Side-chain swaps in a minibinder against a nucleotidyltransferase

The starting design is a 63-residue minibinder that lays two helices and an N-terminal loop against a nucleotidyltransferase family protein from Pseudomonadota. All structures and outcomes here are predicted by models, and none has been checked in the laboratory.

Target: MSSLPMLLILAAGSGSRFLASGGASHKLAARIGDASVLEHAIRNAEESGLQWHVVNTGEGGPGMGDSIAAGVRATASGNGWLVIPGDLPLVRPRSLVRVASALALATDHDVVVPRFHGMQGHPVGFVQGLREQLLALSGDKGASSVVRAARERHRVLDLELDDEGIVTDVDTVDDLRHAEALWRSRTGASSG

Starting design: NNDSEGRFDLSGMSEEEKRKLFRNLWEEYKGLSKELIRKQASWLFSPEDAEEFMKAAEEFAAE

Predicted starting complex, target first:
């Protein structure tokens, strides 16, 4: 049994904003280099060494809160969960590990929120003790109520990370172009 | 408390505090291969602290 937190990758949803912006397919199937948005997210999770679970369409109700609850229900983690939407193809494996380690060593916080230049990013980490609160989630607000309650109790660790990928989600074709540019700059794929 | 890279900053810790942190972290990682543990430690600590962690982990594994 792994002692590390379980990484839940949320892949449910229609991607309607991407299609409305001119995308040709579901946003998670859109290509960045040789892989889809979701494939990049899974590759990053695999490289991190964390155990991970993808929550697909049809697992639980239709909202992100329902997806989180379904993922928590489907996994037996003794050390909590990291939750990340599947539309963040550029979160570095090191960022995943840094959040997981902060959560695993928690003594004075229940939630870890990573930040890039002050912006809240992903994954958000939740200690095992919040299992029942996560299972009770439903609807389209994700885990925001759990995070807010933890903040009111001063039990949130805000963790600044040098990783733009933690805030680089793909919702529109313009977002995809931004993500591809960031990906290219990291891999040195641009030609002179 | 955090360095500019987001790594753990151990500079203010006693040796007892540091060893306790290393043991707690190793307990989370000990099911992973040594290669993966070293890679993850390189992301969490400065090069010097990562080497100290790996040495402690070997000692913990031998207990």
């Amino acid at each position: 049994m792994s002692s590390l937190p379980m990484l839940l990758i949320l892949a449910a949803g229609s991607g309607s904003r991407f299609l409305a912006s001119g995308g040709a397919s579901h946003k998670l199937a859109a290509r960045i280099g040789d892989a889809s948005v979701l494939e990049h997210a899974i590759r990053n999770a695999e490289e991190s060494g964390l155990q991970w679970h993808v929550v697909n369409t049809g697992e639980g109700g239709p909202g992100m809160g329902d997806s989180i609850a379904a993922g928590v229900r489907a996994t037996a983690s003794g050390n909590g969960w990291l939750v990340i939407p599947g539309d963040l193809p550029l979160v570095r494996p090191r960022s995943l590990v840094r959040v997981a380690s902060a959560l695993a060593l928690a003594t004075d916080h229940d939630v870890v929120v990573p930040r890039f230049h002050g912006m809240q990013g992903h994954p958000v980490g939740f200690v095992q003790g919040l299992r029942e609160q996560l299972l009770a989630l439903s609807g389209d607000k994700g885990a925001s109520s759990v995070v807010r309650a933890a903040r009111e109790r001063h039990r949130v660790l805000d963790l600044e990370l040098d990783d733009e990928g933690i805030v680089t989600d793909v919702d529109t074709v313009d977002d995809l172009r931004h993500a591809e540019a960031l990906w290219r700059s990291r891999t040195g794929a641009s030609s002179g | 408390n955090n360095d500019s890279e987001g790594r753990f900053d151990l500079s203010g810790m006693s040796e007892e505090e540091k060893r306790k942190l290393f043991r707690n972290l190793w307990e989370e990682y000990k099911g992973l291969s040594k290669e993966l543990i070293r890679k993850q430690a390189s992301w969490l600590f400065s090069p010097e602290d990562a080497e100290e962690f790996m040495k402690a982990a070997e000692e913990f594994a031998a207990e």

In the binder's loop, N2 and the backbone of G6 hydrogen-bond to target R98, with F8 lying alongside. Helix 1 brings L25, E28 and Y29 to target L4, S101, A104 and L105. Helix 2 sets L36, Q40, W43 and L44 across target S48, G49 and the helical face from P93 to S101. Each step alters the template, meaning the best design so far.

1. Problem: Binder F8 rests against target R98, S101 and L105. What does F8G do? Solution: The variant ranks worse, and the template stays. It has no reliable placement on the target, probably because glycine removes a hydrophobic contact and loosens the loop.

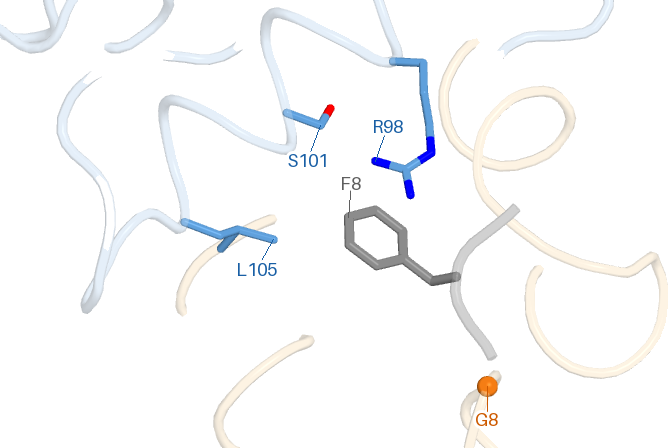
F8G overlaid on the template's pose, with the old side chain in gray, the new residue in orange and target R98, S101 and L105 in blue. Dashes in these pictures mark polar contacts in a single prediction; a bond that most other predictions lack is treated as absent in the text.

2. Problem: Binder N2 hydrogen-bonds to target R98. How does N2D fare? Solution: It is predicted to bind worse and is dropped. The binding mode becomes uncertain. Aspartate might pair with arginine, but the nearby target E160 and D162 may repel it.

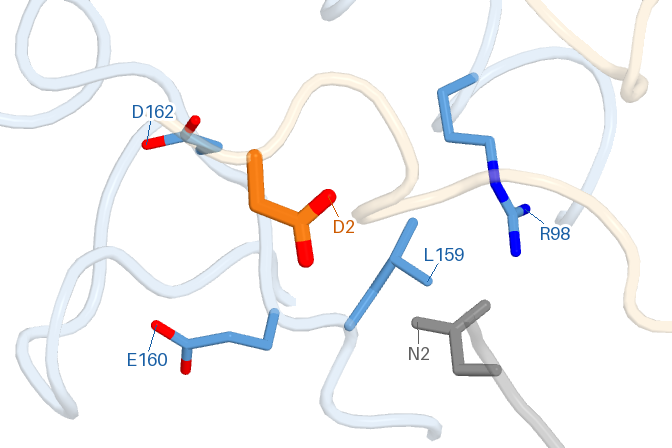
N2D overlaid on the template's pose, with target R98, L159, E160 and D162.

3. Problem: Q40, in binder helix 2, hydrogen-bonds to the backbone of target S48 and touches V97. What follows from Q40L? Solution: A weaker binder is expected, so glutamine stays. No dependable complex emerges. Leucine could suit the valine, but it cannot replace the hydrogen bond.

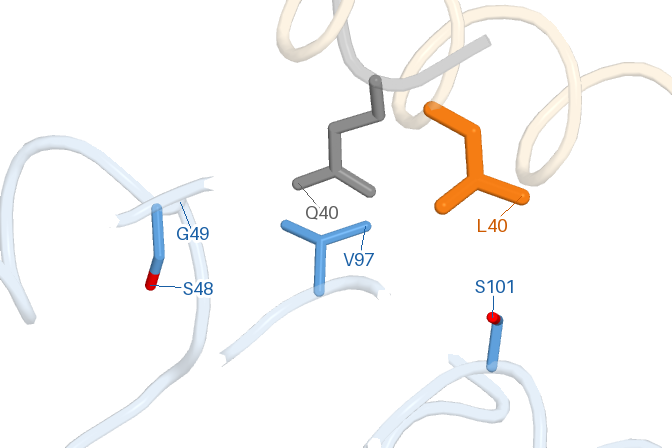
Q40L with target S48, G49, V97 and S101.

4. Problem: E28, in binder helix 1, lies against target A104. How does E28K compare? Solution: It ranks better and becomes the template. K28 still meets A104, adds contact with target S3 and forms a backbone-to-backbone hydrogen bond there, while binder F8 leaves target S101. With no salt bridge apparent, the gain may come from how the helix settles against the target's N-terminus.

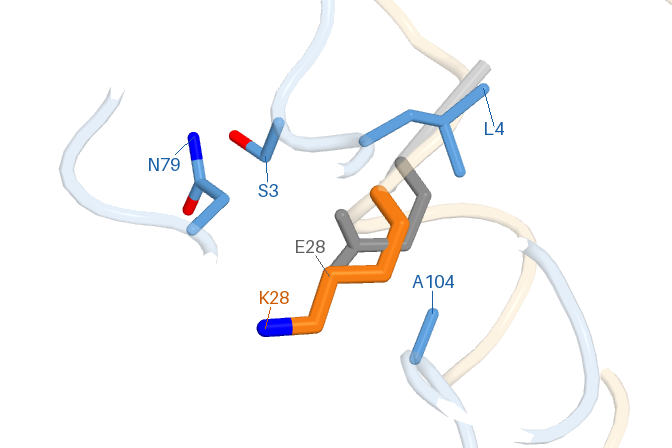
E28K with target S3, L4, N79 and A104.

5. Problem: K39, in binder helix 2, hydrogen-bonds to the backbone of target E47. What is the effect of K39Y? Solution: Predicted binding is far worse, and the swap is discarded. The variant cannot be placed with confidence. A rigid ring probably cannot reach the backbone as flexible lysine does, and it also removes a positive charge near an acidic residue.

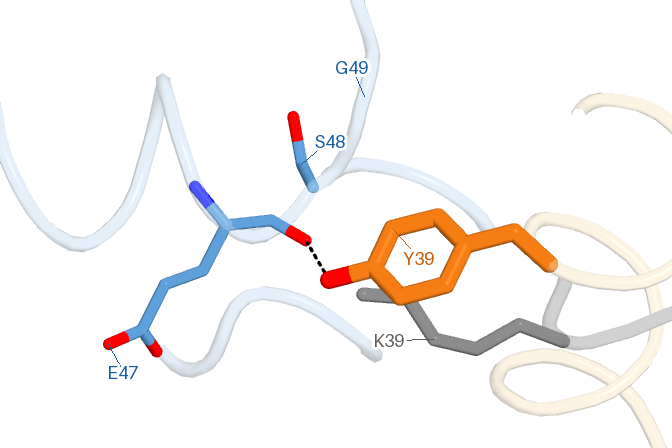
K39Y with target E47, S48 and G49.

6. Problem: L44, in binder helix 2, nestles among target V97, R98 and S101. Where does L44Y rank? Solution: It ranks far worse, leaving the template unchanged. Its contacts are uncertain, but tyrosine is plausibly too bulky for a spot where two helices meet closely.

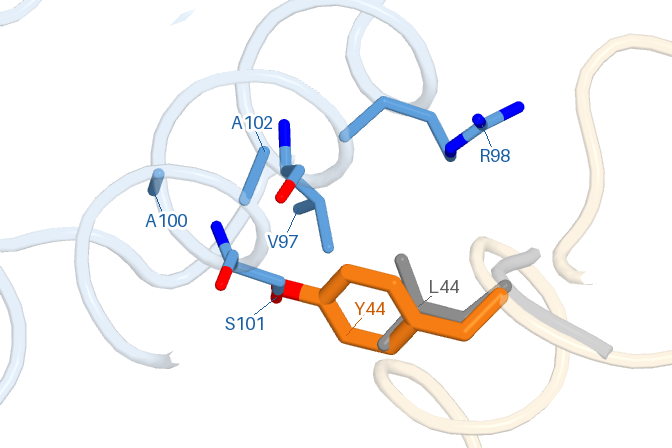
L44Y overlaid on the template's pose, with target V97, R98, A100, S101 and A102.

7. Problem: R7, in the binder's loop, only grazes target R98. What happens with R7E? Solution: The variant is expected to be a much weaker binder and is set aside. No trustworthy arrangement is found, and so slight an original contact does not explain the loss. As in step 2, an acid near R98 brings no benefit.

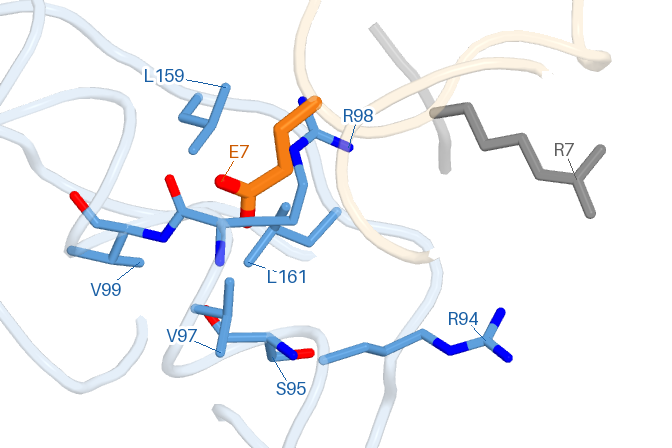
R7E overlaid on the template's pose, with target residues including R94, R98, L159 and L161.

8. Problem: Y29, in binder helix 1, touches target L4 and hydrogen-bonds to S101. What does Y29L bring? Solution: This design ranks far better and takes over as the template. L29 keeps the L4 contact and gives up the hydrogen bond. The loop also rearranges: binder N2, G6 and F8 release target R98, the E5 backbone bonds to it instead, and G6 pairs backbone to backbone with target E160. A compact hydrophobic side chain may let the whole binder seat better, even though binder E5 now approaches the like-charged target D162.

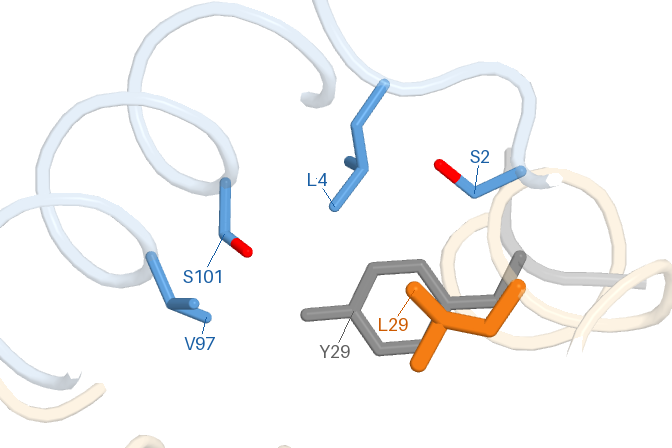
Y29L with target S2, L4, V97 and S101.

9. Problem: Binder K28 now touches target S3, L4 and A104, with its backbone bonded to that of S3. How does K28H do? Solution: It is predicted to bind worse, so lysine remains. Histidine retains those contacts and adds hydrogen bonding to S3. However, binder N2 and G6 return to target R98, and the loop's backbone bonds from step 8 disappear. That shift may outweigh the local gain.

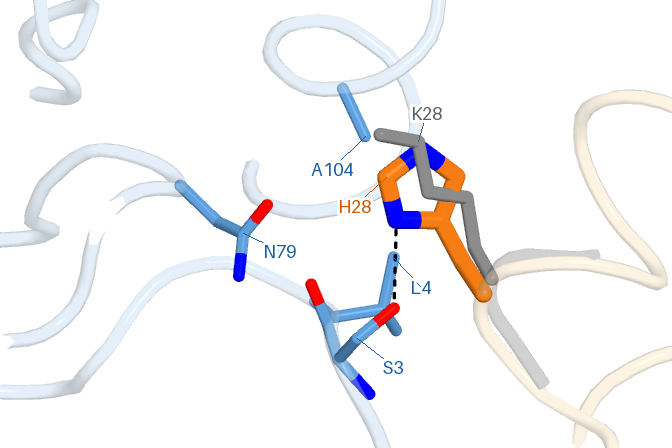
K28H with target S3, L4, N79 and A104.

10. Problem: Binder N2 now leans on L159, in a target strand. What comes of N2Y? Solution: A stronger binder is expected, and the swap joins the template. Y2 spans target A102, L157 and L159. Its ring likely covers this hydrophobic patch better than a small polar or acidic side chain can.

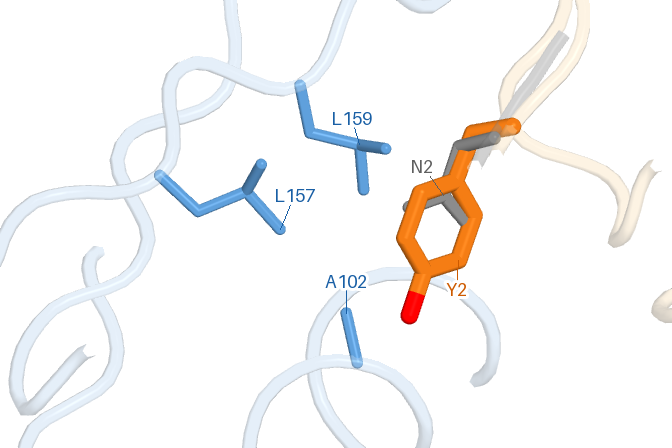
N2Y with target A102, L157 and L159.

11. Problem: Binder F8 at this stage contacts target L105. How does F8L compare? Solution: The ranking is about the same, and the template keeps F8. Leucine meets L105 too. Taken with step 1, this suggests that the position needs hydrophobic bulk, which need not be aromatic.

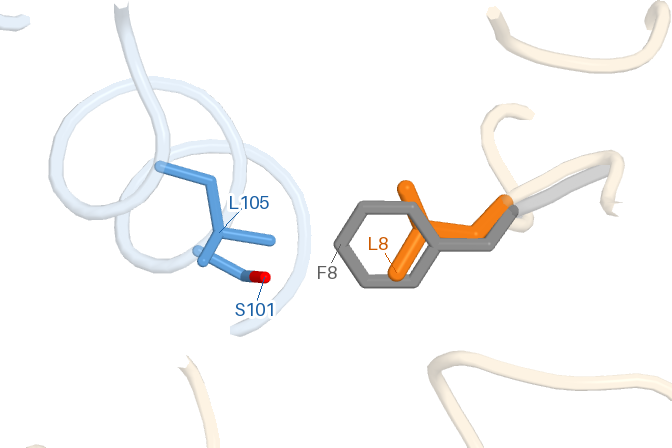
F8L with target S101 and L105.

12. Problem: Binder K39 still bonds to the backbone of target E47. What does K39Y do in a template that now carries L29 and Y2? Solution: Again it ranks far worse and is left out. The placement is once more unreliable, which suggests that gains elsewhere cannot make up for losing this lysine.

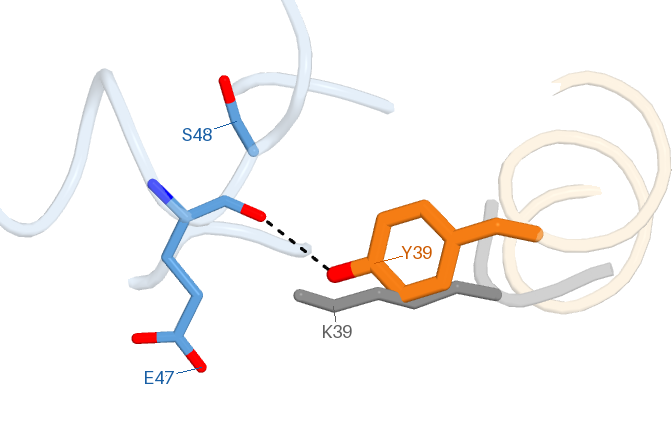
K39Y with target E47 and S48.

13. Problem: Binder Q40 retains its bond to the target S48 backbone and its contact with V97. What is the result of Q40E? Solution: The variant is predicted to bind far worse, and Q40 stays. No clear binding mode results. Glutamate has nearly the same shape but, like leucine in step 3, lacks a side-chain hydrogen-bond donor. Burying its charge could explain the larger penalty.

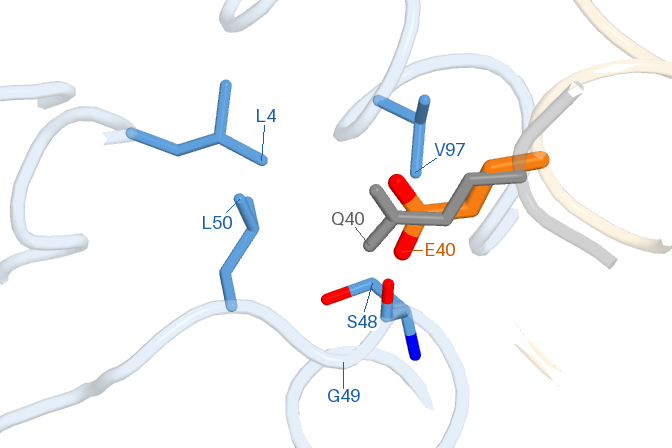
Q40E with target L4, S48, G49, L50 and V97.

14. Problem: W43, in binder helix 2, covers target S48, P93, R94 and V97, and its backbone bonds to R98. How does W43R fare? Solution: It is expected to be a far weaker binder, so tryptophan is retained. The complex is poorly defined. Arginine probably loses the ring's broad contact while bringing positive charge toward target R94 and R98.

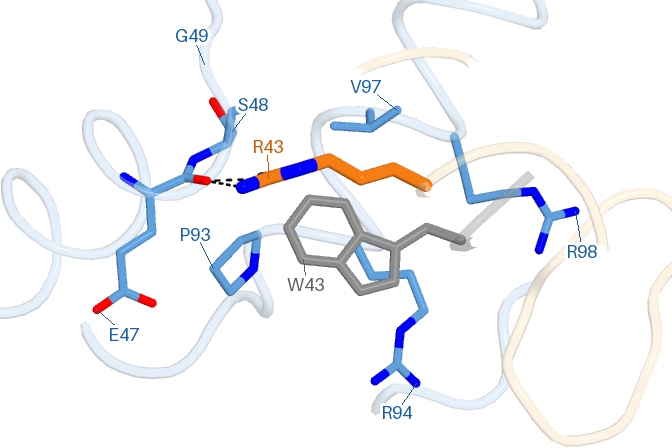
W43R with target residues including S48, P93, R94, V97 and R98.

15. Problem: D3, in the binder's loop, just brushes target E160. Where does D3L rank? Solution: It ranks far worse and is not kept. L3 finds no lasting partner. Binder K28 gains contact with target L4 and binder E5 moves away from target D162, but binder K39 loses its bond to target E47. The cause may be an altered loop shape, though the contacts do not settle it.

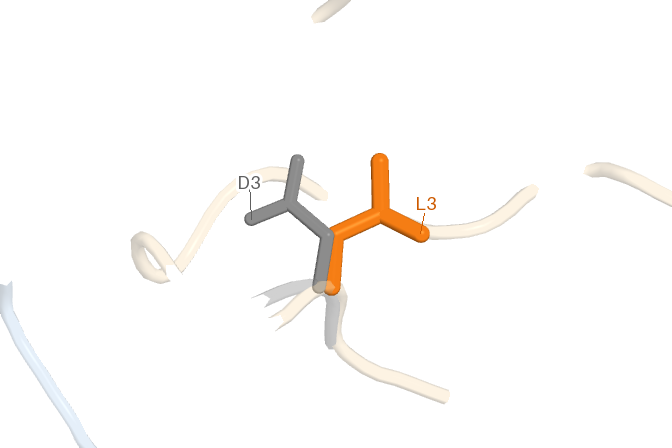
D3L, with no target residue near enough to be drawn.

The best design overall is N2Y+E28K+Y29L, which ranks far better than the start and has a confidently predicted interface.

Final design: NYDSEGRFDLSGMSEEEKRKLFRNLWEKLKGLSKELIRKQASWLFSPEDAEEFMKAAEEFAAE

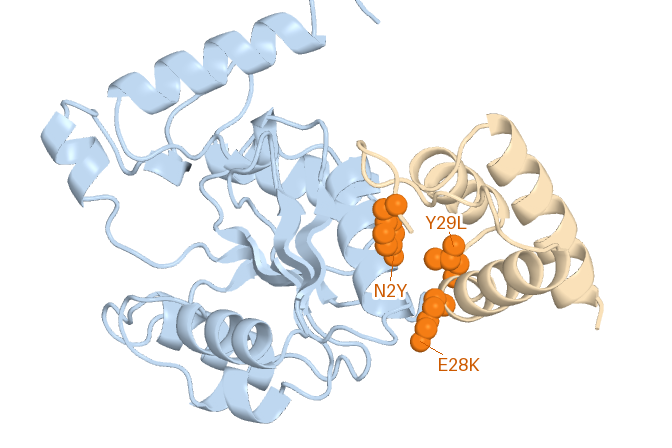
The whole final complex, with the target in pale blue, the binder in pale orange and the side chains that differ from the start as orange spheres.

On binder helix 2, the predictions favor hydrogen-bond donors, K39 and Q40, facing the target backbone at E47 and S48. Beside them belong a broad aromatic at 43 and a leucine-sized hydrophobe at 44, both against the target helix around V97. On helix 1, they favor lysine at 28, near target S3 and A104, and a compact hydrophobe at 29 against target L4. In the loop, they favor an aromatic at 2 over target A102, L157 and L159, and phenylalanine or leucine at 8 against target L105.

The predictions argue against acids at binder positions 2, 7 and 40, glycine at 8, histidine at 28, tyrosine at 29, 39 or 44, leucine at 3 or 40, and arginine at 43. They also suggest caution with loop residues that hardly meet the target, and they appear to reward the fit of the whole interface more than extra hydrogen bonding at any one position.